Editing a nanobody against FlgN

FlgN, here from Gammaproteobacteria, is a chaperone that helps export building blocks of the bacterial flagellum. The site is a largely helical surface formed by the start of the chain and a stretch much further along. None of these binders has been made or tested, and all structures and binding effects are computed predictions.

The target sequence: MIEPSLILSLLNKQQEHLQVLLSLLKSELAAISSRDVERLDQGCVSKVQQLELIQQLDQQISELPQLAELKNQSWFSDAVSQLDNLLEQCKEQNEVNRQSVEQSQLVVERFKHEILQNRGKAGLTYTAKGKPAVDSIGKGIKA

The starting nanobody: EVQLVESGGGLVQAGGSLRLSCVASGITVREHEMAWYRQPPGNERDWVATILRPFKVYADSVKGRFTVSRDNAKNTLYLQMNSLEPEDTATYYCWDDDNKIWGQGTLVTVSS

Folding the sequences together gives this model.
Amino acid sequence: MIEPSLILSLLNKQQEHLQVLLSLLKSELAAISSRDVERLDQGCVSKVQQLELIQQLDQQISELPQLAELKNQSWFSDAVSQLDNLLEQCKEQNEVNRQSVEQSQLVVERFKHEILQNRGKAGLTYTAKGKPAVDSIGKGIKA
Amino acid sequence: EVQLVESGGGLVQAGGSLRLSCVASGITVREHEMAWYRQPPGNERDWVATILRPFKVYADSVKGRFTVSRDNAKNTLYLQMNSLEPEDTATYYCWDDDNKIWGQGTLVTVSS
């Protein structure tokens, strides 16, 4: 039996990162609705920084030597499931934002939206799918 | 000084319920990783439940029967224990993982 101590602290930090991302995505929708281009630009920088934090911590958790045993622990699966649900909320909000940009006819740097969508499809590396998120990081960003 | 004081233990019949409290003084524990452990007679201390922000996680032996919670206004951690069984008999301890501090324990006895 692996006790939750340090592992749960890492999962909680990732939960905090995802909550910040969700908040940024909700603020982005408000900026799209008000056609506030400066706020959209500032929000995009913050989103990229937040995605980097999520990716780094996801990699840290995926490299834990105990990870295979942890995946067999029901408490770990329950906690990871909560992270998966929060990530799905981020993906859903991001899709709403993409559609709102198209409807508002705003000119927005599209590569920032595509980066989030690609990471979201990969999922977290320690989920039931087990696929690494690193492969979803976009290359070559159009200006 | 930092102190954790458990209460709510006692004698209860099988199938019954108890609610344990752990009051923290000297610090605010709302952001802390807090846990319940138990030590059955003649055995080692076993993990029961942990709470950290939105996460509430449980040992398999108590999952579905016990609920950990916290009241930040009262700086108090709770353990609601339902459907108690004789194997739940133990001294229950509150643990603050951030400060590495134990409470004094509260005895729970479940009779058949």
């Amino acid at each position: 039996m692996i006790e939750p101590s340090l592992i749960l602290s890492l999962l909680n930090k990732q939960q905090e990162h995802l909550q910040v991302l969700l908040s940024l995505l909700k603020s982005e929708l408000a900026a799209i609705s008000s056609r506030d281009v400066e706020r959209l630009d500032q929000g995009c920088v913050s989103k990229v920084q937040q995605l980097e934090l999520i990716q780094q911590l996801d990699q840290q958790i995926s490299e834990l030597p105990q990870l295979a045993e942890l995946k067999n622990q029901s408490w770990f699966s329950d906690a990871v499931s909560q992270l998966d649900n929060l990530l799905e909320q981020c993906k859903e909000q991001n899709e709403v934002n993409r559609q709102s940009v198209e409807q508002s006819q705003l000119v927005v740097e599209r590569f920032k939206h595509e980066i989030l969508q690609n990471r979201g499809k990969a999922g977290l590396t320690y989920t039931a799918k087990g696929k690494p998120a690193v492969d979803s990081i976009g290359k070559g960003i159009k200006a | 000084e930092v102190q954790l004081v458990e209460s709510g233990g006692g004698l209860v019949q099988a199938g019954g319920s108890l609610r344990l409290s752990c009051v923290a003084s000297g610090i605010t524990v709302r952001e802390h990783e807090m846990a319940w452990y138990r030590q059955p007679p003649g055995n080692e201390r076993d993990w029961v439940a942990t709470i950290l922000r939105p996460f509430k996680v449980y040992a398999d032996s108590v999952k579905g029967r016990f609920t950990v919670s916290r009241d930040n206004a009262k700086n108090t951690l709770y353990l609601q224990m339902n459907s108690l069984e004789p194997e739940d008999t133990a001294t229950y301890y509150c643990w603050d993982d951030d400060n590495k501090i134990w409470g004094q324990g509260t005895l729970v006895t479940v009779s058949s």

Residues are numbered sequentially along each chain, not by an antibody scheme. At the outset, the binder's CDR2 loop covers the target's Pro4, Leu8, Leu11, Trp75, Ala79 and Leu83, along with polar neighbors such as Asn12, Gln15 and Gln82. CDR1 and CDR3 reach the target's Ser5, and the framework meets the edges of the site. Each trial edits the best design so far, called the current lead.

1. Problem: How would E33N/F55V/D97S change the binder's engagement with the target?

Solution: Predicted engagement weakens sharply. In the current lead, Glu33 in CDR1 hydrogen-bonds to the target's Ser5 and Ser9, and Asp97 in CDR3 also bonds to Ser5. Phe55 in CDR2 lies against the target's Leu8, Leu11, Asn12, Gln15, Ala79, Gln82 and Leu83. With all three side chains shortened, the binder has no reliable placement, and the blame cannot be pinned on any one edit.

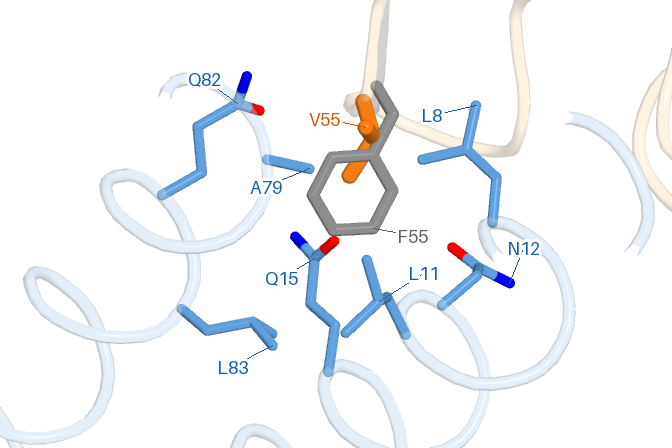
F55V beside the target's Leu8, Leu11, Ala79 and Leu83, with the old side chain in gray, the new one in orange and target residues in blue. Here and below, any dashes link polar atoms that lie close in one sampled model; the discussion ignores those that don't recur across predictions.

2. Problem: Does F55R make this nanobody a better binder?

Solution: No, it is predicted to be a worse one. Arg55 hydrogen-bonds to the target's Asn12, Gln15 and Gln82 and still touches Leu8 and Ala79, but it gives up Leu11 and Leu83. The new polar bonds apparently cannot repay the loss of hydrophobic packing.

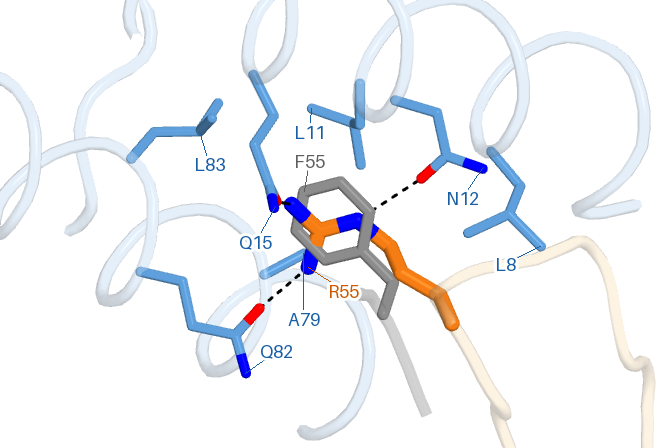
F55R with the target's Leu11, Asn12, Gln15, Gln82 and Leu83.

3. Problem: True or false: F55H strengthens binding to the target.

Solution: False; predicted binding gets much weaker. The variant cannot be placed on the target with confidence. Histidine keeps a flat ring, but a smaller and more polar one, which probably suits the target's leucines poorly.

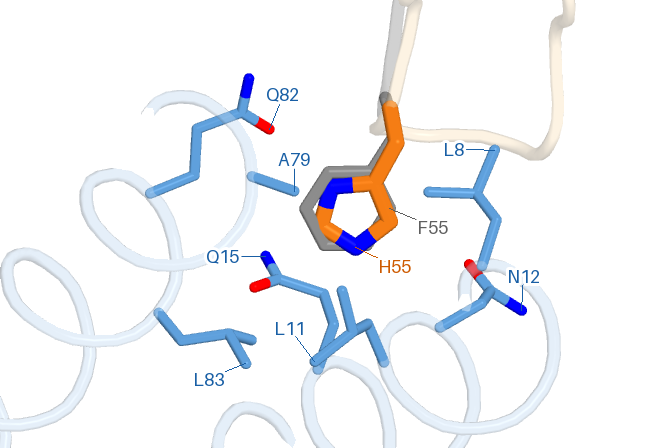
F55H among the target's Leu8, Leu11, Ala79 and Leu83.

4. Problem: What would L52I do to engagement with the target?

Solution: It greatly weakens the modelled engagement. Leu52 in CDR2 rests on the target's Leu8, Ser9 and Asn12, whereas Ile52 misses Ser9. The binder's Glu33 also loses its bond to the backbone of target Ser5, and its Trp47 leaves target Glu3, while its Arg53 gains a backbone bond to Asn12. Isoleucine's branch near the backbone may fit awkwardly, but these small shifts do not explain so large a drop.

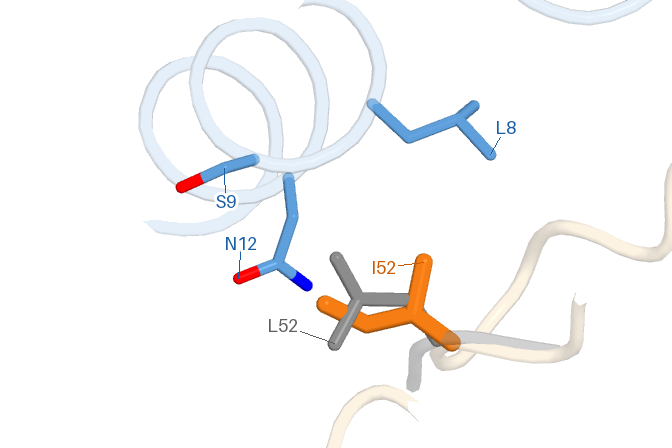
L52I next to the target's Leu8, Ser9 and Asn12.

5. Problem: Is the binder better with F55S?

Solution: No, it is expected to be far worse. No dependable binding arrangement emerges. Serine is small and polar, so it likely leaves bare the hydrophobic patch that the binder's Phe55 covers.

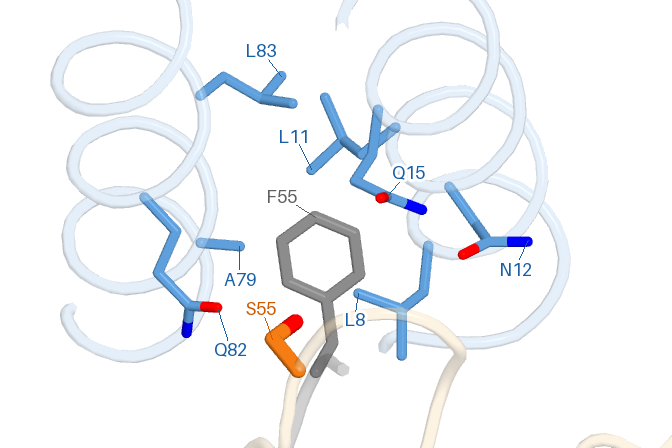
F55S laid onto the earlier design's pose, with the target's Leu8, Leu11, Ala79 and Leu83.

6. Problem: True or false: V57Y tightens binding.

Solution: False; computed binding falls steeply. Val57 in CDR2 nestles against the target's Pro4, Leu8 and Trp75, and with tyrosine there the binder's position becomes uncertain. A long, rigid ring with a polar tip may be too much for this nonpolar corner.

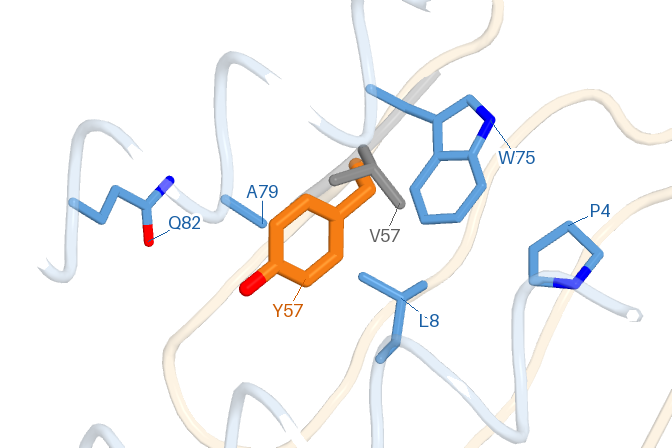
V57Y near the target's Pro4, Leu8 and Trp75.

7. Problem: How would P54Y affect the binder's hold on the target?

Solution: It strengthens the predicted hold. Pro54 in CDR2 touches only the target's Gln15. Tyr54 stretches along Asn12, Gln15, Glu16 and Gln19, hydrogen-bonds to Glu16, and uses its backbone to bond with Asn12 and Gln82. Replacing proline frees a backbone NH, and a ring with a hydroxyl plausibly suits this polar helix face. A few contacts with the target's Glu3, Pro4 and Ser5 slip away, but P54Y is carried forward.

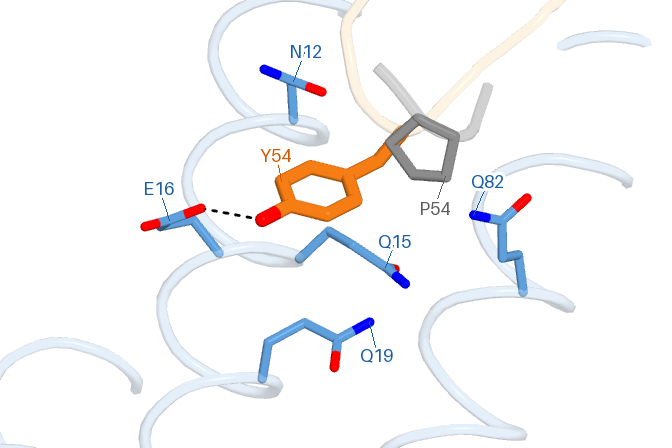
P54Y alongside the target's Asn12, Gln15, Glu16, Gln19 and Gln82.

8. Problem: Does D97I improve the binder?

Solution: No, the prediction is for a worse binder. Asp97 hydrogen-bonds to the target's Ser5, while Ile97 can only lean on it. Farther away, the binder's Arg53 loses a salt bridge with target Glu16, and Tyr54 loses its hydrogen bond to the same residue. A purely hydrophobic side chain seems a poor partner for the serine hydroxyl.

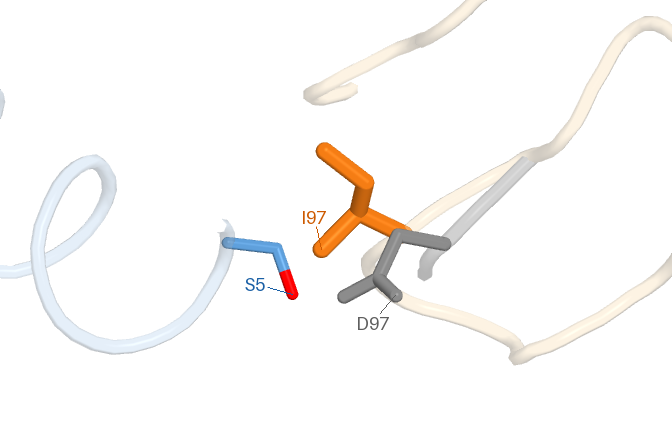
D97I beside the target's Ser5.

9. Problem: True or false: Y54K makes binding stronger.

Solution: False; binding is predicted to be much weaker. Lys54 only grazes the target's Gln15, Gln19 and Gln82, and the packing and hydrogen bonds of Tyr54 disappear. A positive charge might look attractive near the target's Glu16, but no salt bridge forms from this position. The broad ring appears to matter, since lysine also has a free backbone NH.

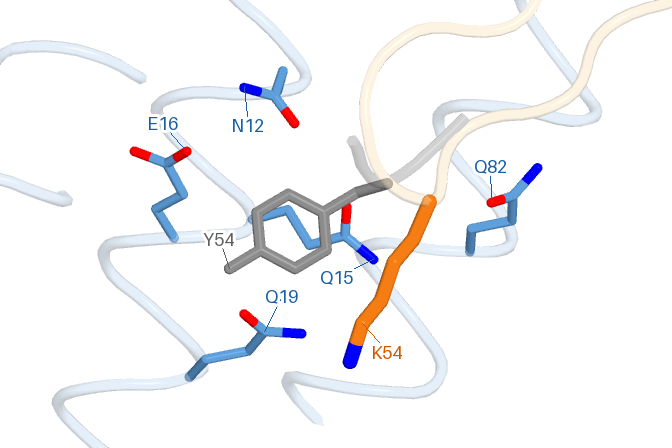
Y54K with the target's Asn12, Gln15, Glu16, Gln19 and Gln82.

10. Problem: How would F55I alter engagement with the target?

Solution: Modelled engagement weakens. Ile55 keeps the target's Leu11, Asn12 and Gln15 but no longer reaches Ala79, Gln82 or Leu83. New backbone bonds form, from Ile55 to target Asn12 and from the binder's Lys56 to Gln82, while Arg53 and Tyr54 lose their bonds to target Glu16. Hydrophobicity alone seems insufficient without the reach to span both helices.

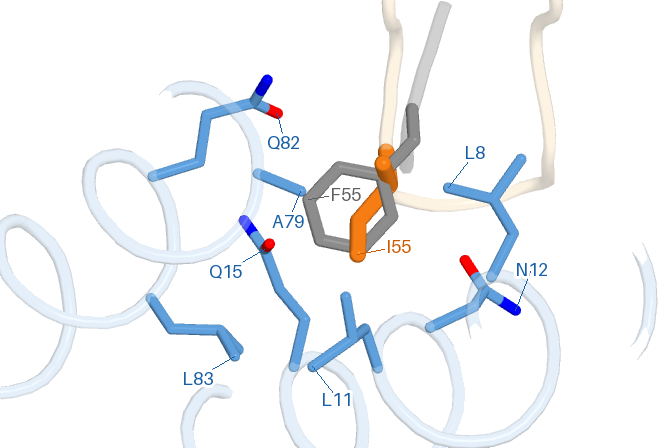
F55I with the target's Leu11, Asn12, Gln15, Ala79, Gln82 and Leu83.

11. Problem: Does F55V on its own make a better binder?

Solution: No, it is computed to be a worse one. Of the target residues that Phe55 covers, Val55 retains only Asn12, and the surrounding bonds shift as they do with isoleucine. Again, a short side chain appears unable to fill the patch. Because the current lead now carries Tyr54, this result does not measure valine's share in trial 1.

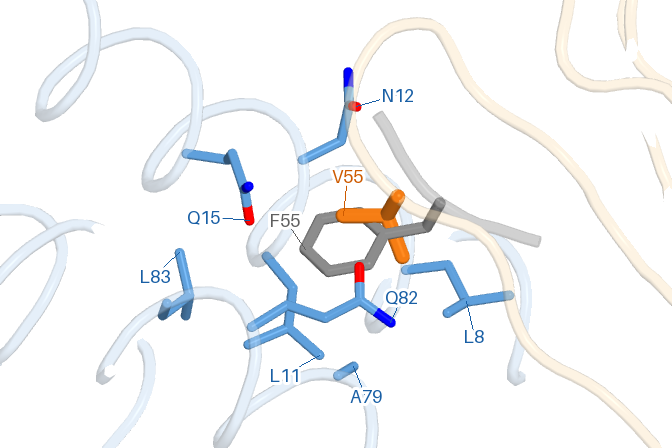
F55V with the target's Leu11, Asn12, Gln15, Ala79, Gln82 and Leu83.

12. Problem: True or false: L52Y strengthens binding to the target.

Solution: True, predicted binding improves. In the current lead, Leu52 touches the target's Leu8 and Asn12. Tyr52 lies on Leu8 and Ser9 and makes a backbone hydrogen bond to Asn12. The binder's Val57 regains target Pro4, and Tyr54 switches its hydrogen bond from Glu16 to Gln19. A flat ring may cover this part of the helix better than leucine or isoleucine does. L52Y is kept.

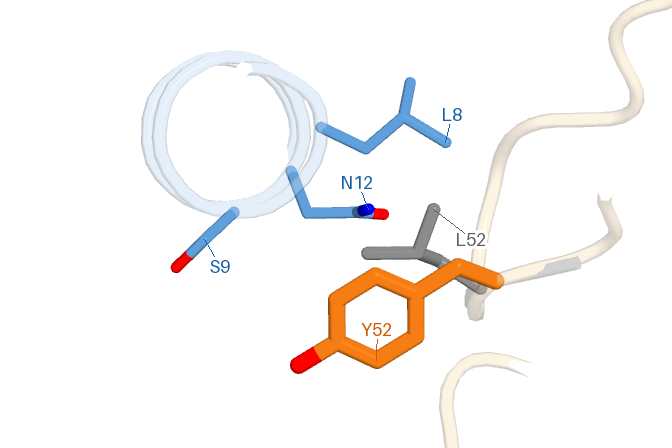
L52Y against the target's Leu8, Ser9 and Asn12.

13. Problem: How would Y52F/V57L/D97E change engagement with the target?

Solution: Engagement is expected to strengthen. Phe52 keeps the target's Leu8 and the backbone bond to Asn12 but lets go of Ser9. Leu57 holds Pro4 and Trp75 while leaving Leu8, which the binder's Glu33 now touches. The longer Glu97 settles against target Ser5, which Asp97 only brushes in the current lead. The binder's Tyr54 also loses target Gln19. These mixed changes do not clearly explain the gain, and no single edit can take the credit. All three are carried forward.

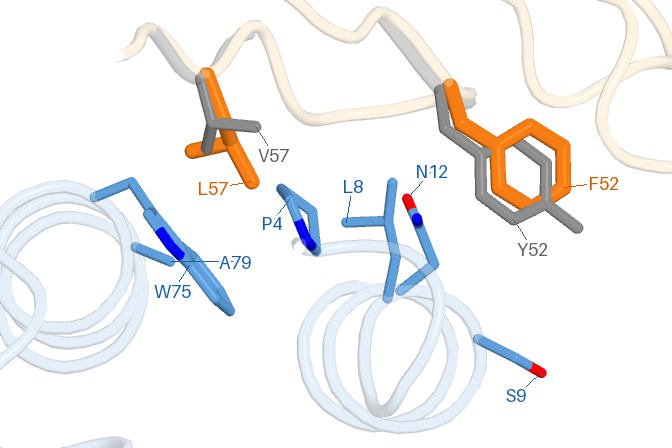
V57L and Y52F with the target's Pro4, Leu8, Ser9, Asn12 and Trp75.

14. Problem: Does F55Y/L57D/Y58L give a better binder?

Solution: No, a far worse one is predicted. The binder has no trustworthy position on the target. Tyr55 adds a hydroxyl to the ring that covers the target's leucines, and Asp57 puts a charge where leucine meets target Pro4 and Trp75. Leu58 replaces a CDR2 tyrosine that hardly reaches Trp75. Burying polar groups is a plausible cause, though the edits cannot be separated.

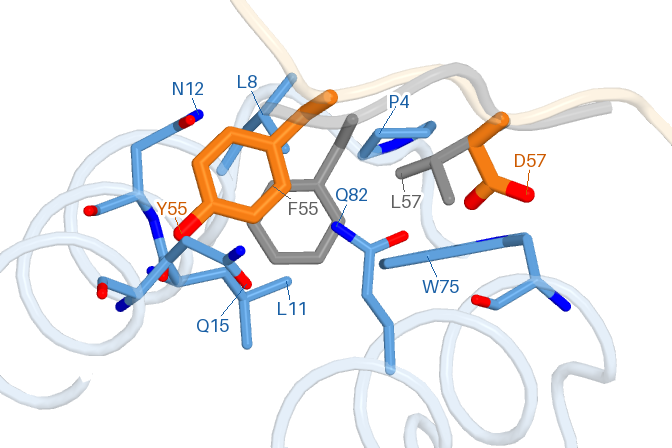
F55Y and L57D laid onto the earlier design's pose, with the target's Pro4, Leu8, Leu11 and Trp75.

15. Problem: True or false: R53K improves binding.

Solution: False; predicted binding is essentially unchanged. Arg53 in CDR2 rests against the target's Asn12, and Lys53 does the same. Either long, positive side chain seems adequate, and the current lead keeps its arginine.

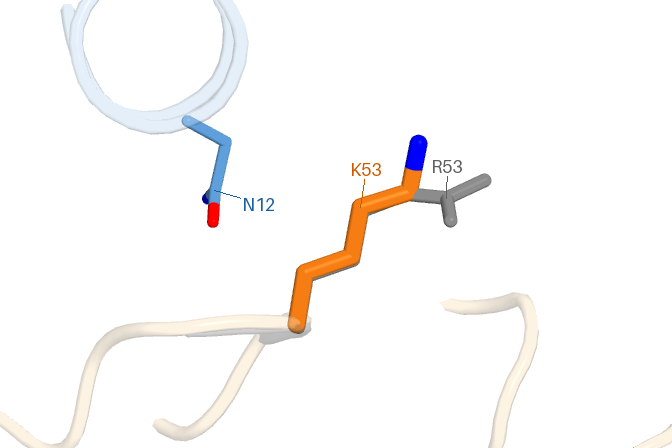
R53K next to the target's Asn12.

The best design comes from trial 13 and carries L52F/P54Y/V57L/D97E relative to the start. It is predicted to bind far better than the starting nanobody, with a confidently modelled interface.

Its sequence: EVQLVESGGGLVQAGGSLRLSCVASGITVREHEMAWYRQPPGNERDWVATIFRYFKLYADSVKGRFTVSRDNAKNTLYLQMNSLEPEDTATYYCWDEDNKIWGQGTLVTVSS

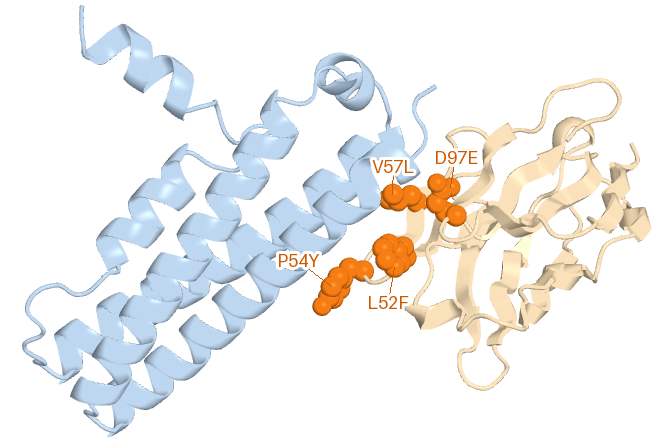
The whole final complex, with the target in pale blue, the binder in pale orange and side chains that differ from the start as orange spheres.

The predictions favor a binder built around an aromatic CDR2. Position 55 wants phenylalanine, a large nonpolar ring spanning the target's Leu8, Leu11, Ala79 and Leu83. Position 54 favors tyrosine along the target's Gln15 and Glu16, with backbone bonds to Asn12 and Gln82, and position 52 favors a ring over target Leu8. Valine or leucine at 57 suits the target's Pro4 and Trp75, an acidic residue at 97 suits its Ser5, and 53 accepts arginine or lysine. Around this core, the binder's unedited Tyr37, Trp47, Asp60 and Lys63 hold the target's Glu3, Pro4, Ser74, Trp75 and Asp78.

The same predictions advise against smaller, polar or charged residues at 55, lysine at 54, tyrosine at 57 and isoleucine at 52 or 97. Extra hydrogen bonds do not appear to make up for uncovering the target's hydrophobic patch.